Mutating a nanobody against a PqqD family protein

The nanobody covered a patch on a PqqD family protein from Chamaesiphon, made of the end of one helix, a short loop and the start of the next helix. Acidic side chains dotted this surface, with a leucine and a proline exposed among them. All structures and binding effects described here were computed, and none was measured.

Target sequence: MLILTQKVAVKKDILVQDMGGELVLLNLASEEYFGLDDIGNVMWSCLKESDSLQSAYDRLLERFDVSPEVLKQDFLNLVAQFVEHDLVEVTNP

Starting nanobody: EVQLVESGGGVVQPGGSLRLSCVASRIDFDKAVMAWYRQTPGNQRDWLATIGVKKPPRYADSVKGRFTVSRDNAKNTVYLQMNSLRPEDTALYYCRDLRNDYWGQGTLVTVSS

A model of the two together, with the target as the first chain:
Amino acid sequence: MLILTQKVAVKKDILVQDMGGELVLLNLASEEYFGLDDIGNVMWSCLKESDSLQSAYDRLLERFDVSPEVLKQDFLNLVAQFVEHDLVEVTNP
Amino acid sequence: EVQLVESGGGVVQPGGSLRLSCVASRIDFDKAVMAWYRQTPGNQRDWLATIGVKKPPRYADSVKGRFTVSRDNAKNTVYLQMNSLRPEDTALYYCRDLRNDYWGQGTLVTVSS
């Protein structure tokens, strides 16, 4: 279970490709890939700029007209998918 | 010690305006992400608006265009300007420090003819 106080890092060998309006993240080492819509791309970008889930979430709070509660749930769900596909690493501080 | 204190609530007629204030103490206000919520009887608190540090505020669809959130960092204060008020805006209004998950006690707004 992910919590906002955890540290986050994007894996180093991730390619980002635009596949006709859908962005695809590919981990070259594991051959895992994951497609992103526009919202997911913003979440990925905030993760790249942040060293913790809280810092990324704080940036996201300023980007969308959604409640903090819905945003948090959607964000942590997406991060869990990124971990499952070997796109990010989450560690304890 | 940490407190959020809302004020400015009252009774107004439909179409009227009110400005709510939320004074924060003992937090790093310059880095705070602040939000306004409201609660009607029998319901959960509904999110209205978020104001962070660098980007324009965000709003729920139900209040967009009618409500404006702003902040004054010198006074550790967040404001909610409420225009074109409707009876369904009657609620207890709360401010919240989203980063530290602190809530104020609330200020009551009643919109009635």
């Amino acid at each position: 279970m992910l919590i906002l106080t955890q540290k986050v890092a994007v894996k180093k060998d991730i390619l980002v490709q635009d596949m006709g309006g859908e962005l695809v993240l590919l981990n070259l080492a594991s051959e895992e890939y994951f497609g992103l819509d526009d919202i997911g791309n913003v979440m990925w970008s905030c993760l790249k700029e942040s060293d913790s889930l809280q810092s990324a979430y704080d940036r996201l709070l300023e980007r969308f007209d959604v409640s903090p509660e819905v945003l948090k749930q959607d964000f942590l769900n997406l991060v869990a998918q990124f971990v499952e596909h070997d796109l990010v690493e989450v560690t304890n501080p | 010690e940490v407190q959020l204190v809302e004020s400015g609530g009252g009774v107004v007629q439909p179409g009227g305006s009110l400005r709510l204030s939320c004074v924060a103490s003992r937090i790093d206000f310059d880095k705070a992400v602040m939000a306004w919520y409201r609660q009607t009887p029998g319901n959960q608190r509904d999110w209205l608006a978020t104001i962070g540090v660098k980007k324009p505020p965000r709003y729920a669809d139900s209040v967009k265009g009618r409500f404006t959130v702003s902040r004054d960092n010198a006074k550790n204060t967040v404001y909610l300007q409420m225009n074109s008020l409707r009876p369904e805006d009657t609620a207890l209004y709360y401010c919240r420090d989203l980063r530290n998950d602190y809530w104020g006690q609330g200020t009551l707004v009643t919109v009635s003819s």

Residues are numbered sequentially along each chain, without an antibody scheme. In the starting model, the binder's CDR2 lay along target Glu62 to Asp65, CDR1 touched Leu61, and CDR3 reached Asp58, Leu61, Pro68 and Glu69. Framework residues also met the loop and the helix after it. Each variant was made from the best design so far, called the parent, which stayed in place unless a variant improved on it.

The first variant carried R58L. Binder Arg58, in CDR2, had rested against target Arg63, Phe64 and Asp65, forming a salt bridge with the aspartate. Predicted binding after the mutation was greatly reduced. The variant could not be placed reliably on the target. Leucine keeps some hydrocarbon bulk but has no charge, so the lost pairing with Asp65 was a plausible cause.

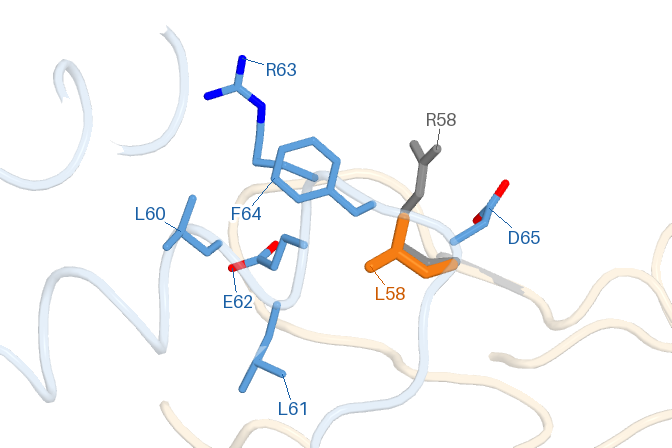
R58L on the parent's pose near target Arg63, Phe64 and Asp65, with the old side chain gray, the new one orange and target residues blue. Here and below, any dashes link polar atoms that lie close in one sampled model; the text counts only contacts that most of the models share.

The next variant combined R58F with R99Y in CDR3. Binder Arg58 had paired with target Asp65, and binder Arg99 with target Asp58. The computed verdict was strongly destabilizing for binding, and no dependable complex emerged. Aromatic rings offer surface for packing but cannot replace a salt bridge. Two were removed at once, so neither mutation could be blamed individually.

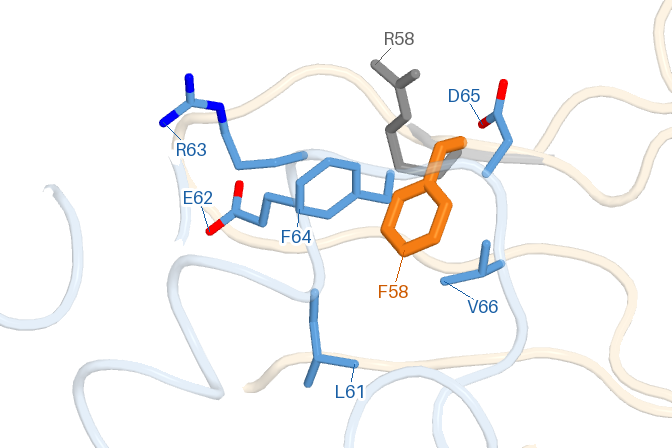
R58F on the parent's pose, beside target Arg63, Phe64 and Asp65.

Y59G and L98Q were evaluated together. Binder Tyr59, in CDR2, had made a backbone hydrogen bond to target Asp65, while Leu98, in CDR3, had lain against target Leu61 and Pro68. This binder was predicted to bind much more weakly than the parent, and its position was uncertain. Glycine may have loosened the backbone, or glutamine may have been too polar for the hydrophobic patch.

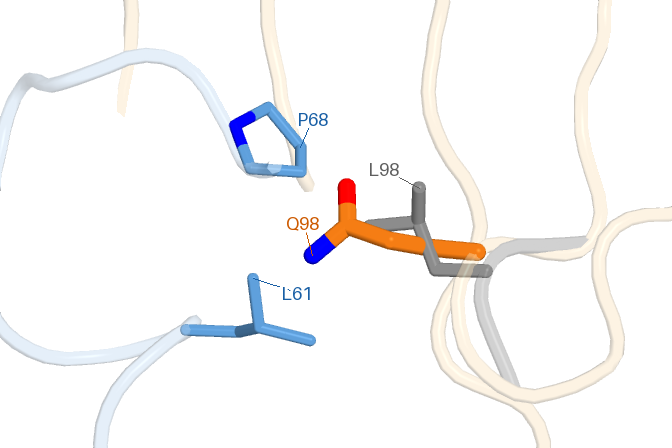
L98Q on the parent's pose, with target Leu61 and Pro68.

V33D changed the CDR1 valine that leaned on target Leu61. Against the parent, it likely lost on binding by a wide margin, according to the prediction. No trustworthy arrangement was found. An aspartate here would probably be costly to bury against leucine, and would bring negative charge near target Asp58 and Glu62.

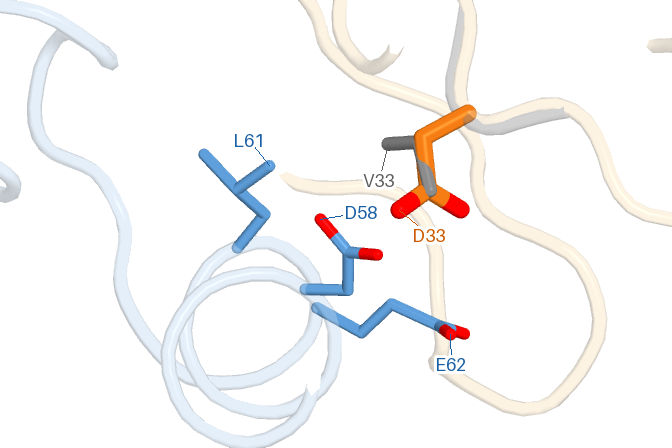
V33D on the parent's pose, near target Asp58, Leu61 and Glu62.

Two CDR2 mutations followed, G52A and R58Q. Binder Gly52 had only grazed target Glu62, whereas Arg58 had lain along the loop and paired with Asp65. Modelled binding was reduced, and the placement was again unreliable. Glutamine can donate hydrogen bonds but lacks arginine's charge and reach. The added methyl at position 52 might also have crowded the site, and the two effects could not be separated.

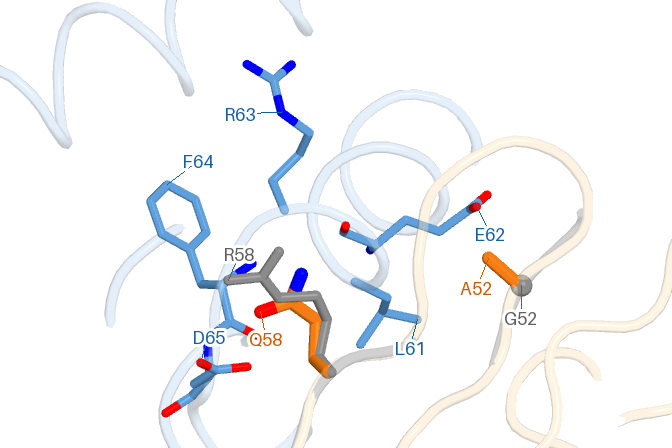
R58Q and G52A on the parent's pose, along target Leu61 to Asp65.

K54R altered a CDR2 lysine that had made a backbone hydrogen bond to target Glu62. The mutation was computed to be stabilizing for binding, and this variant became the parent. Arg54 kept the hydrogen bond, and elsewhere binder Arg99 now packed against target Asp58. Arginine preserves the charge while offering more hydrogen bond donors, but it showed no new contact of its own that explained the gain.

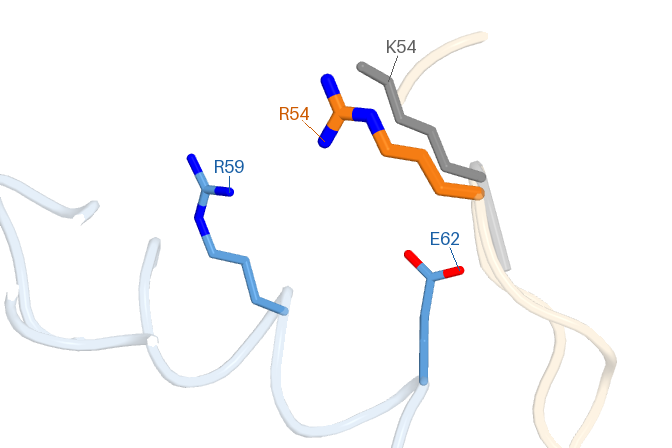
K54R with target Arg59 and Glu62.

V53F and K55R were then evaluated on either side of binder Arg54. Both old residues had made backbone hydrogen bonds to target Glu62, and Lys55 had also pressed against Glu62 and the like-charged Arg63. This binder was predicted to bind more strongly than the parent, and both mutations were carried forward. The new residues kept the same contacts. Larger side chains may have steadied CDR2, though the contacts did not show why the pair helped or which member mattered.

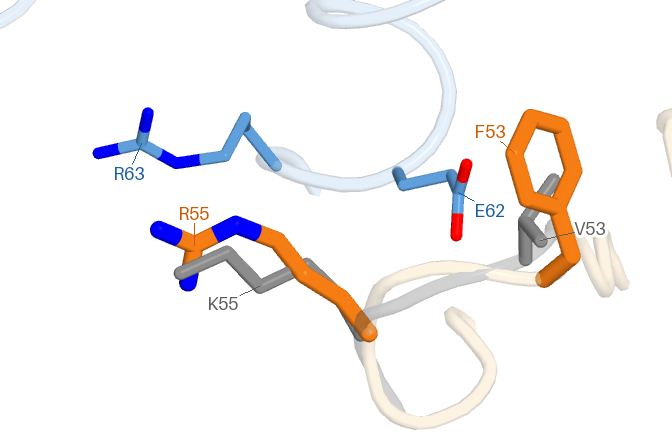
K55R and V53F with target Glu62 and Arg63.

R96S replaced the CDR3 arginine that formed a salt bridge with target Glu69. Against the parent, it was expected to lose heavily on binding. Ser96 made no lasting contact with the target, and the nanobody settled in a different pose. Serine is short and neutral, so the shift suggested that the charge pair had helped to anchor this end of the interface.

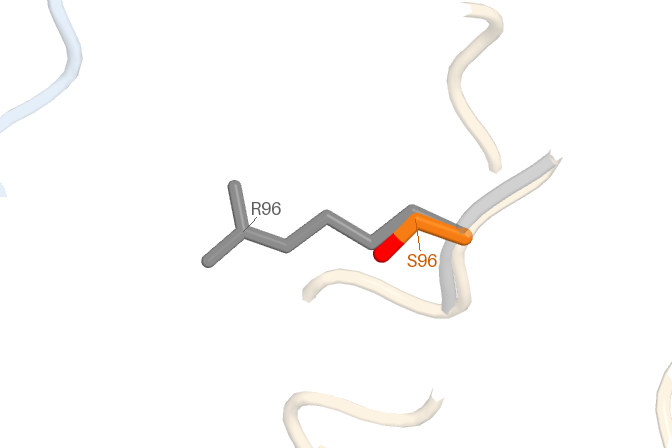
R96S with the parent laid onto the variant's pose, where no target residue is near enough to draw.

F53K changed the CDR2 phenylalanine whose contact was a backbone hydrogen bond to target Glu62. Predicted binding fell sharply, and the model gave no credible placement. Lysine has the same backbone groups, so that bond alone did not account for the result. Since valine and phenylalanine had both been accommodated, the loop may have needed a hydrophobic residue here to hold its shape.

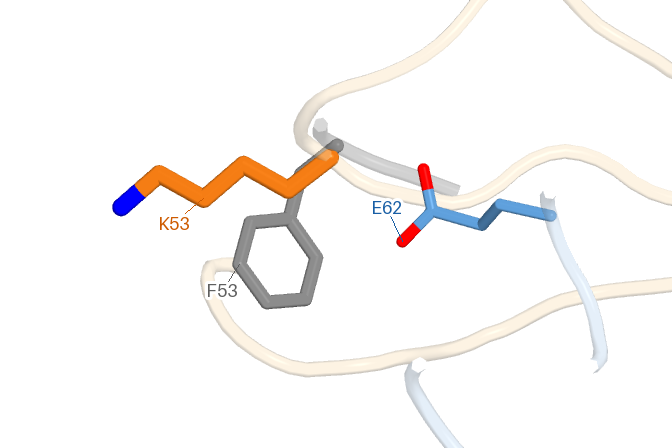
F53K with target Glu62.

Y59R replaced the CDR2 tyrosine that made a backbone hydrogen bond to target Asp65. The computed verdict was roughly neutral for binding, and the parent was kept. Binder Arg59 made the same bond and gained no salt bridge. A main-chain contact would explain why two such different side chains served about equally well.

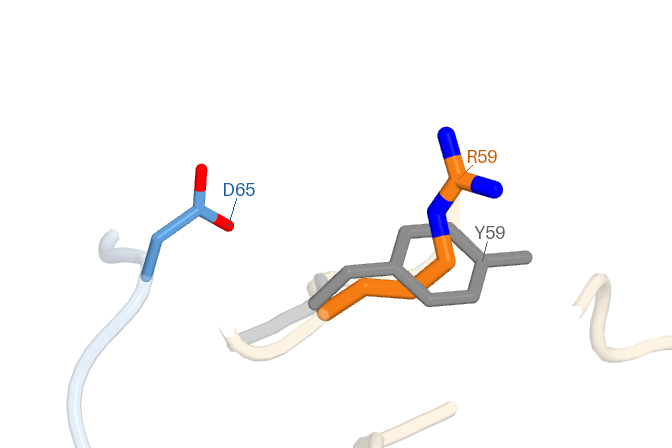
Y59R with target Asp65.

R99L was evaluated next, at the CDR3 arginine that both packed against target Asp58 and paired with its charge. This binder was predicted to bind far more weakly than the parent, with no well-defined position on the target. Leucine has nothing to offer a carboxylate, which pointed to the salt bridge as the important part of that contact.

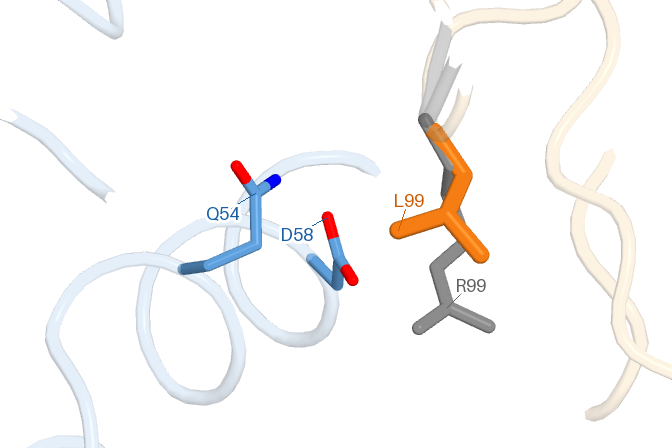
R99L on the parent's pose, near target Gln54 and Asp58.

R54K restored the original lysine in CDR2. In the current parent, binder Arg54 lay near target Arg59 and engaged Glu62 through packing, a backbone hydrogen bond and a salt bridge. Against that parent, the reversion was predicted to lose badly on binding. Lys54 turned up at another part of the target, packing on Glu31 and making a backbone hydrogen bond to it. Arginine's broader charged group may have held Glu62 better. Lysine had been compatible with the original site in the starting design, however, so the size of the loss may have depended on the neighbouring Phe53 and Arg55.

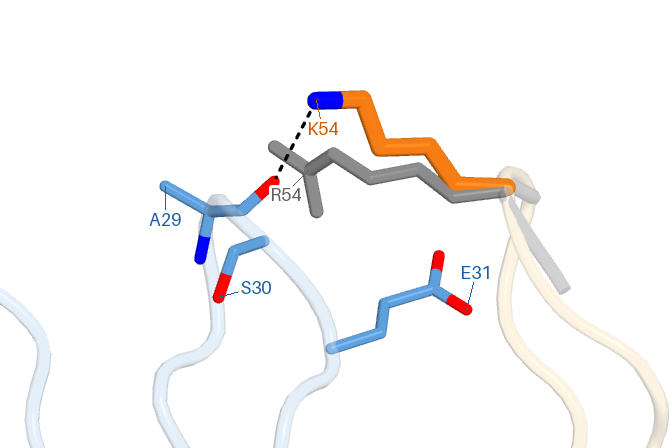
R54K with the parent laid onto the variant's pose, near target Ala29, Ser30 and Glu31.

P56A was paired with R99G. Binder Pro56, in CDR2, had only brushed target Glu62, while Arg99 had made its salt bridge with target Asp58. Modelled binding was much reduced, and the complex could not be assigned with confidence. Losing the charge fitted the R99L result, although both mutations also made their loops more flexible, and either could have contributed.

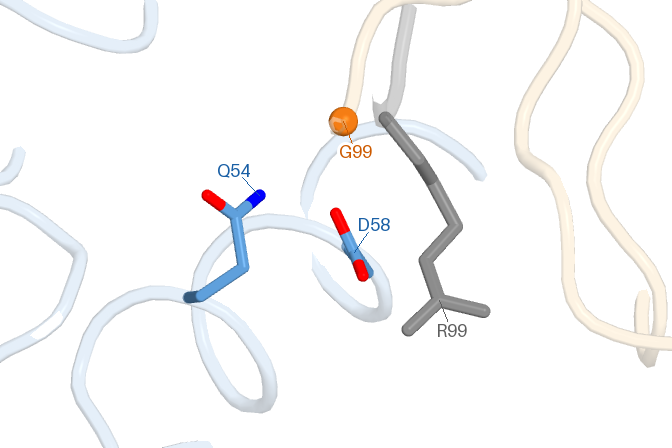
R99G with target Gln54 and Asp58.

V33K put a lysine in place of the CDR1 valine resting on target Leu61. The computed verdict was strongly destabilizing for binding, and no reliable pose was obtained. Positive charge might have suited the acids nearby, but both charges had now fared poorly at this position. The likely requirement was a nonpolar partner for Leu61.

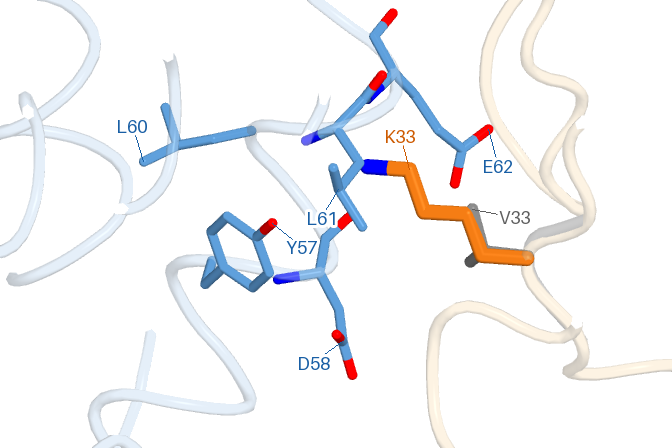
V33K on the parent's pose, near target Asp58, Leu61 and Glu62.

L98I was evaluated at the CDR3 leucine that covered target Leu61 and Pro68. This binder was expected to bind more strongly than the parent and replaced it. Ile98 touched the same two residues, while binder Arg99 shifted its packing from target Asp58 to Gln54 and kept its salt bridge. Isoleucine is similarly hydrophobic but branches closer to the backbone, which may have improved the fit or adjusted the loop.

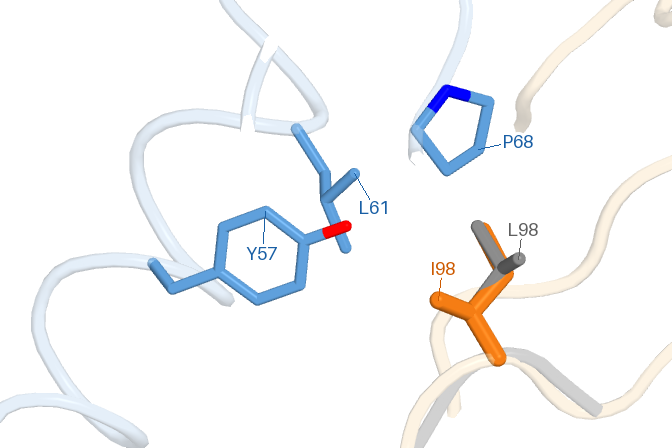
L98I with target Tyr57, Leu61 and Pro68.

V33I added a carbon to the CDR1 valine against target Leu61. Against the parent, it likely tied on predicted binding, and it was not carried forward. Ile33 kept Leu61 and also reached target Asp58, but binder Thr50 lost its contact with Leu61. The gain and loss may have cancelled, with the site tolerating a slightly larger nonpolar residue.

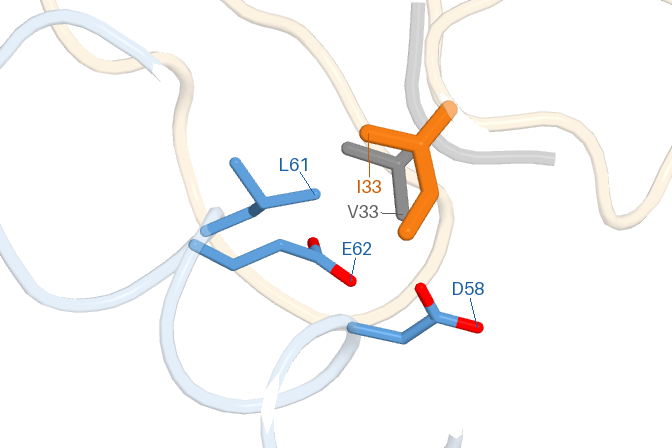
V33I with target Asp58, Leu61 and Glu62.

R58L was tried again on the updated parent, where binder Arg58 lay along target Glu62 to Asp65 and still formed the Asp65 salt bridge. Predicted binding was once more greatly reduced, with no dependable placement. The gains elsewhere had apparently not made this arginine dispensable.

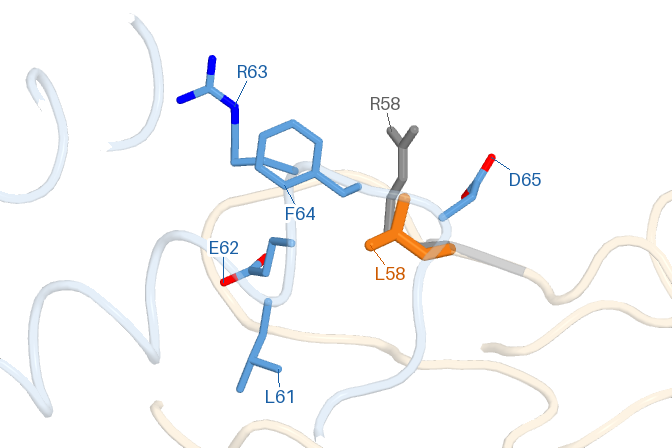
R58L on the parent's pose, along target Leu61 to Asp65.

The best design overall was the L98I variant, carrying V53F, K54R, K55R and L98I relative to the start. It was predicted to bind far better than the starting nanobody, with a confidently modelled interface.

Final nanobody: EVQLVESGGGVVQPGGSLRLSCVASRIDFDKAVMAWYRQTPGNQRDWLATIGFRRPPRYADSVKGRFTVSRDNAKNTVYLQMNSLRPEDTALYYCRDIRNDYWGQGTLVTVSS

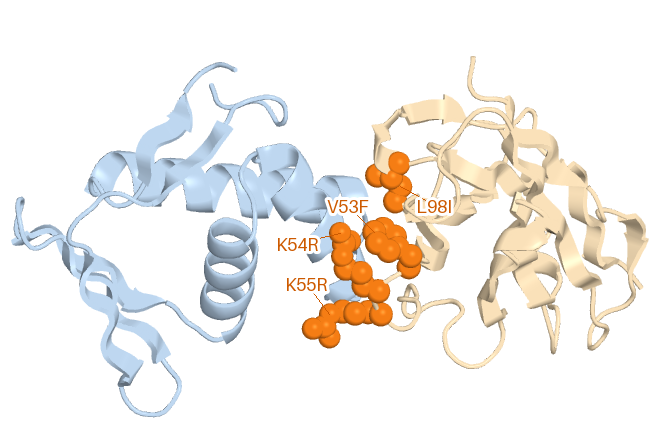
The final complex, with the target pale blue, the binder pale orange and side chains that differ from the start as orange spheres.

For this target, the predictions favored arginines facing the acidic residues: binder Arg54 at target Glu62, Arg58 at Asp65, Arg96 at Glu69 and Arg99 at Asp58. Every variant that removed one of these arginines fared worse, even when lysine preserved the charge at position 54. Target Leu61 and Pro68 called for aliphatic partners, with valine or isoleucine at binder position 33 and isoleucine preferred over leucine at 98.

Binder positions 53 to 55 held Glu62 through backbone hydrogen bonds and did best as phenylalanine followed by two arginines, while position 59 accepted tyrosine or arginine. Framework Tyr37, Trp47 and Lys64 contacted the stretch from target Asp65 to Glu69 but were never varied, so their preferences remained unknown. The predictions argued against trading salt bridges for neutral side chains, placing either charge at binder position 33, or putting lysine at 53. Although the surface was acidic, positive charge was favored only at particular positions, and the computed gains came from substitutions that kept each position's chemical character.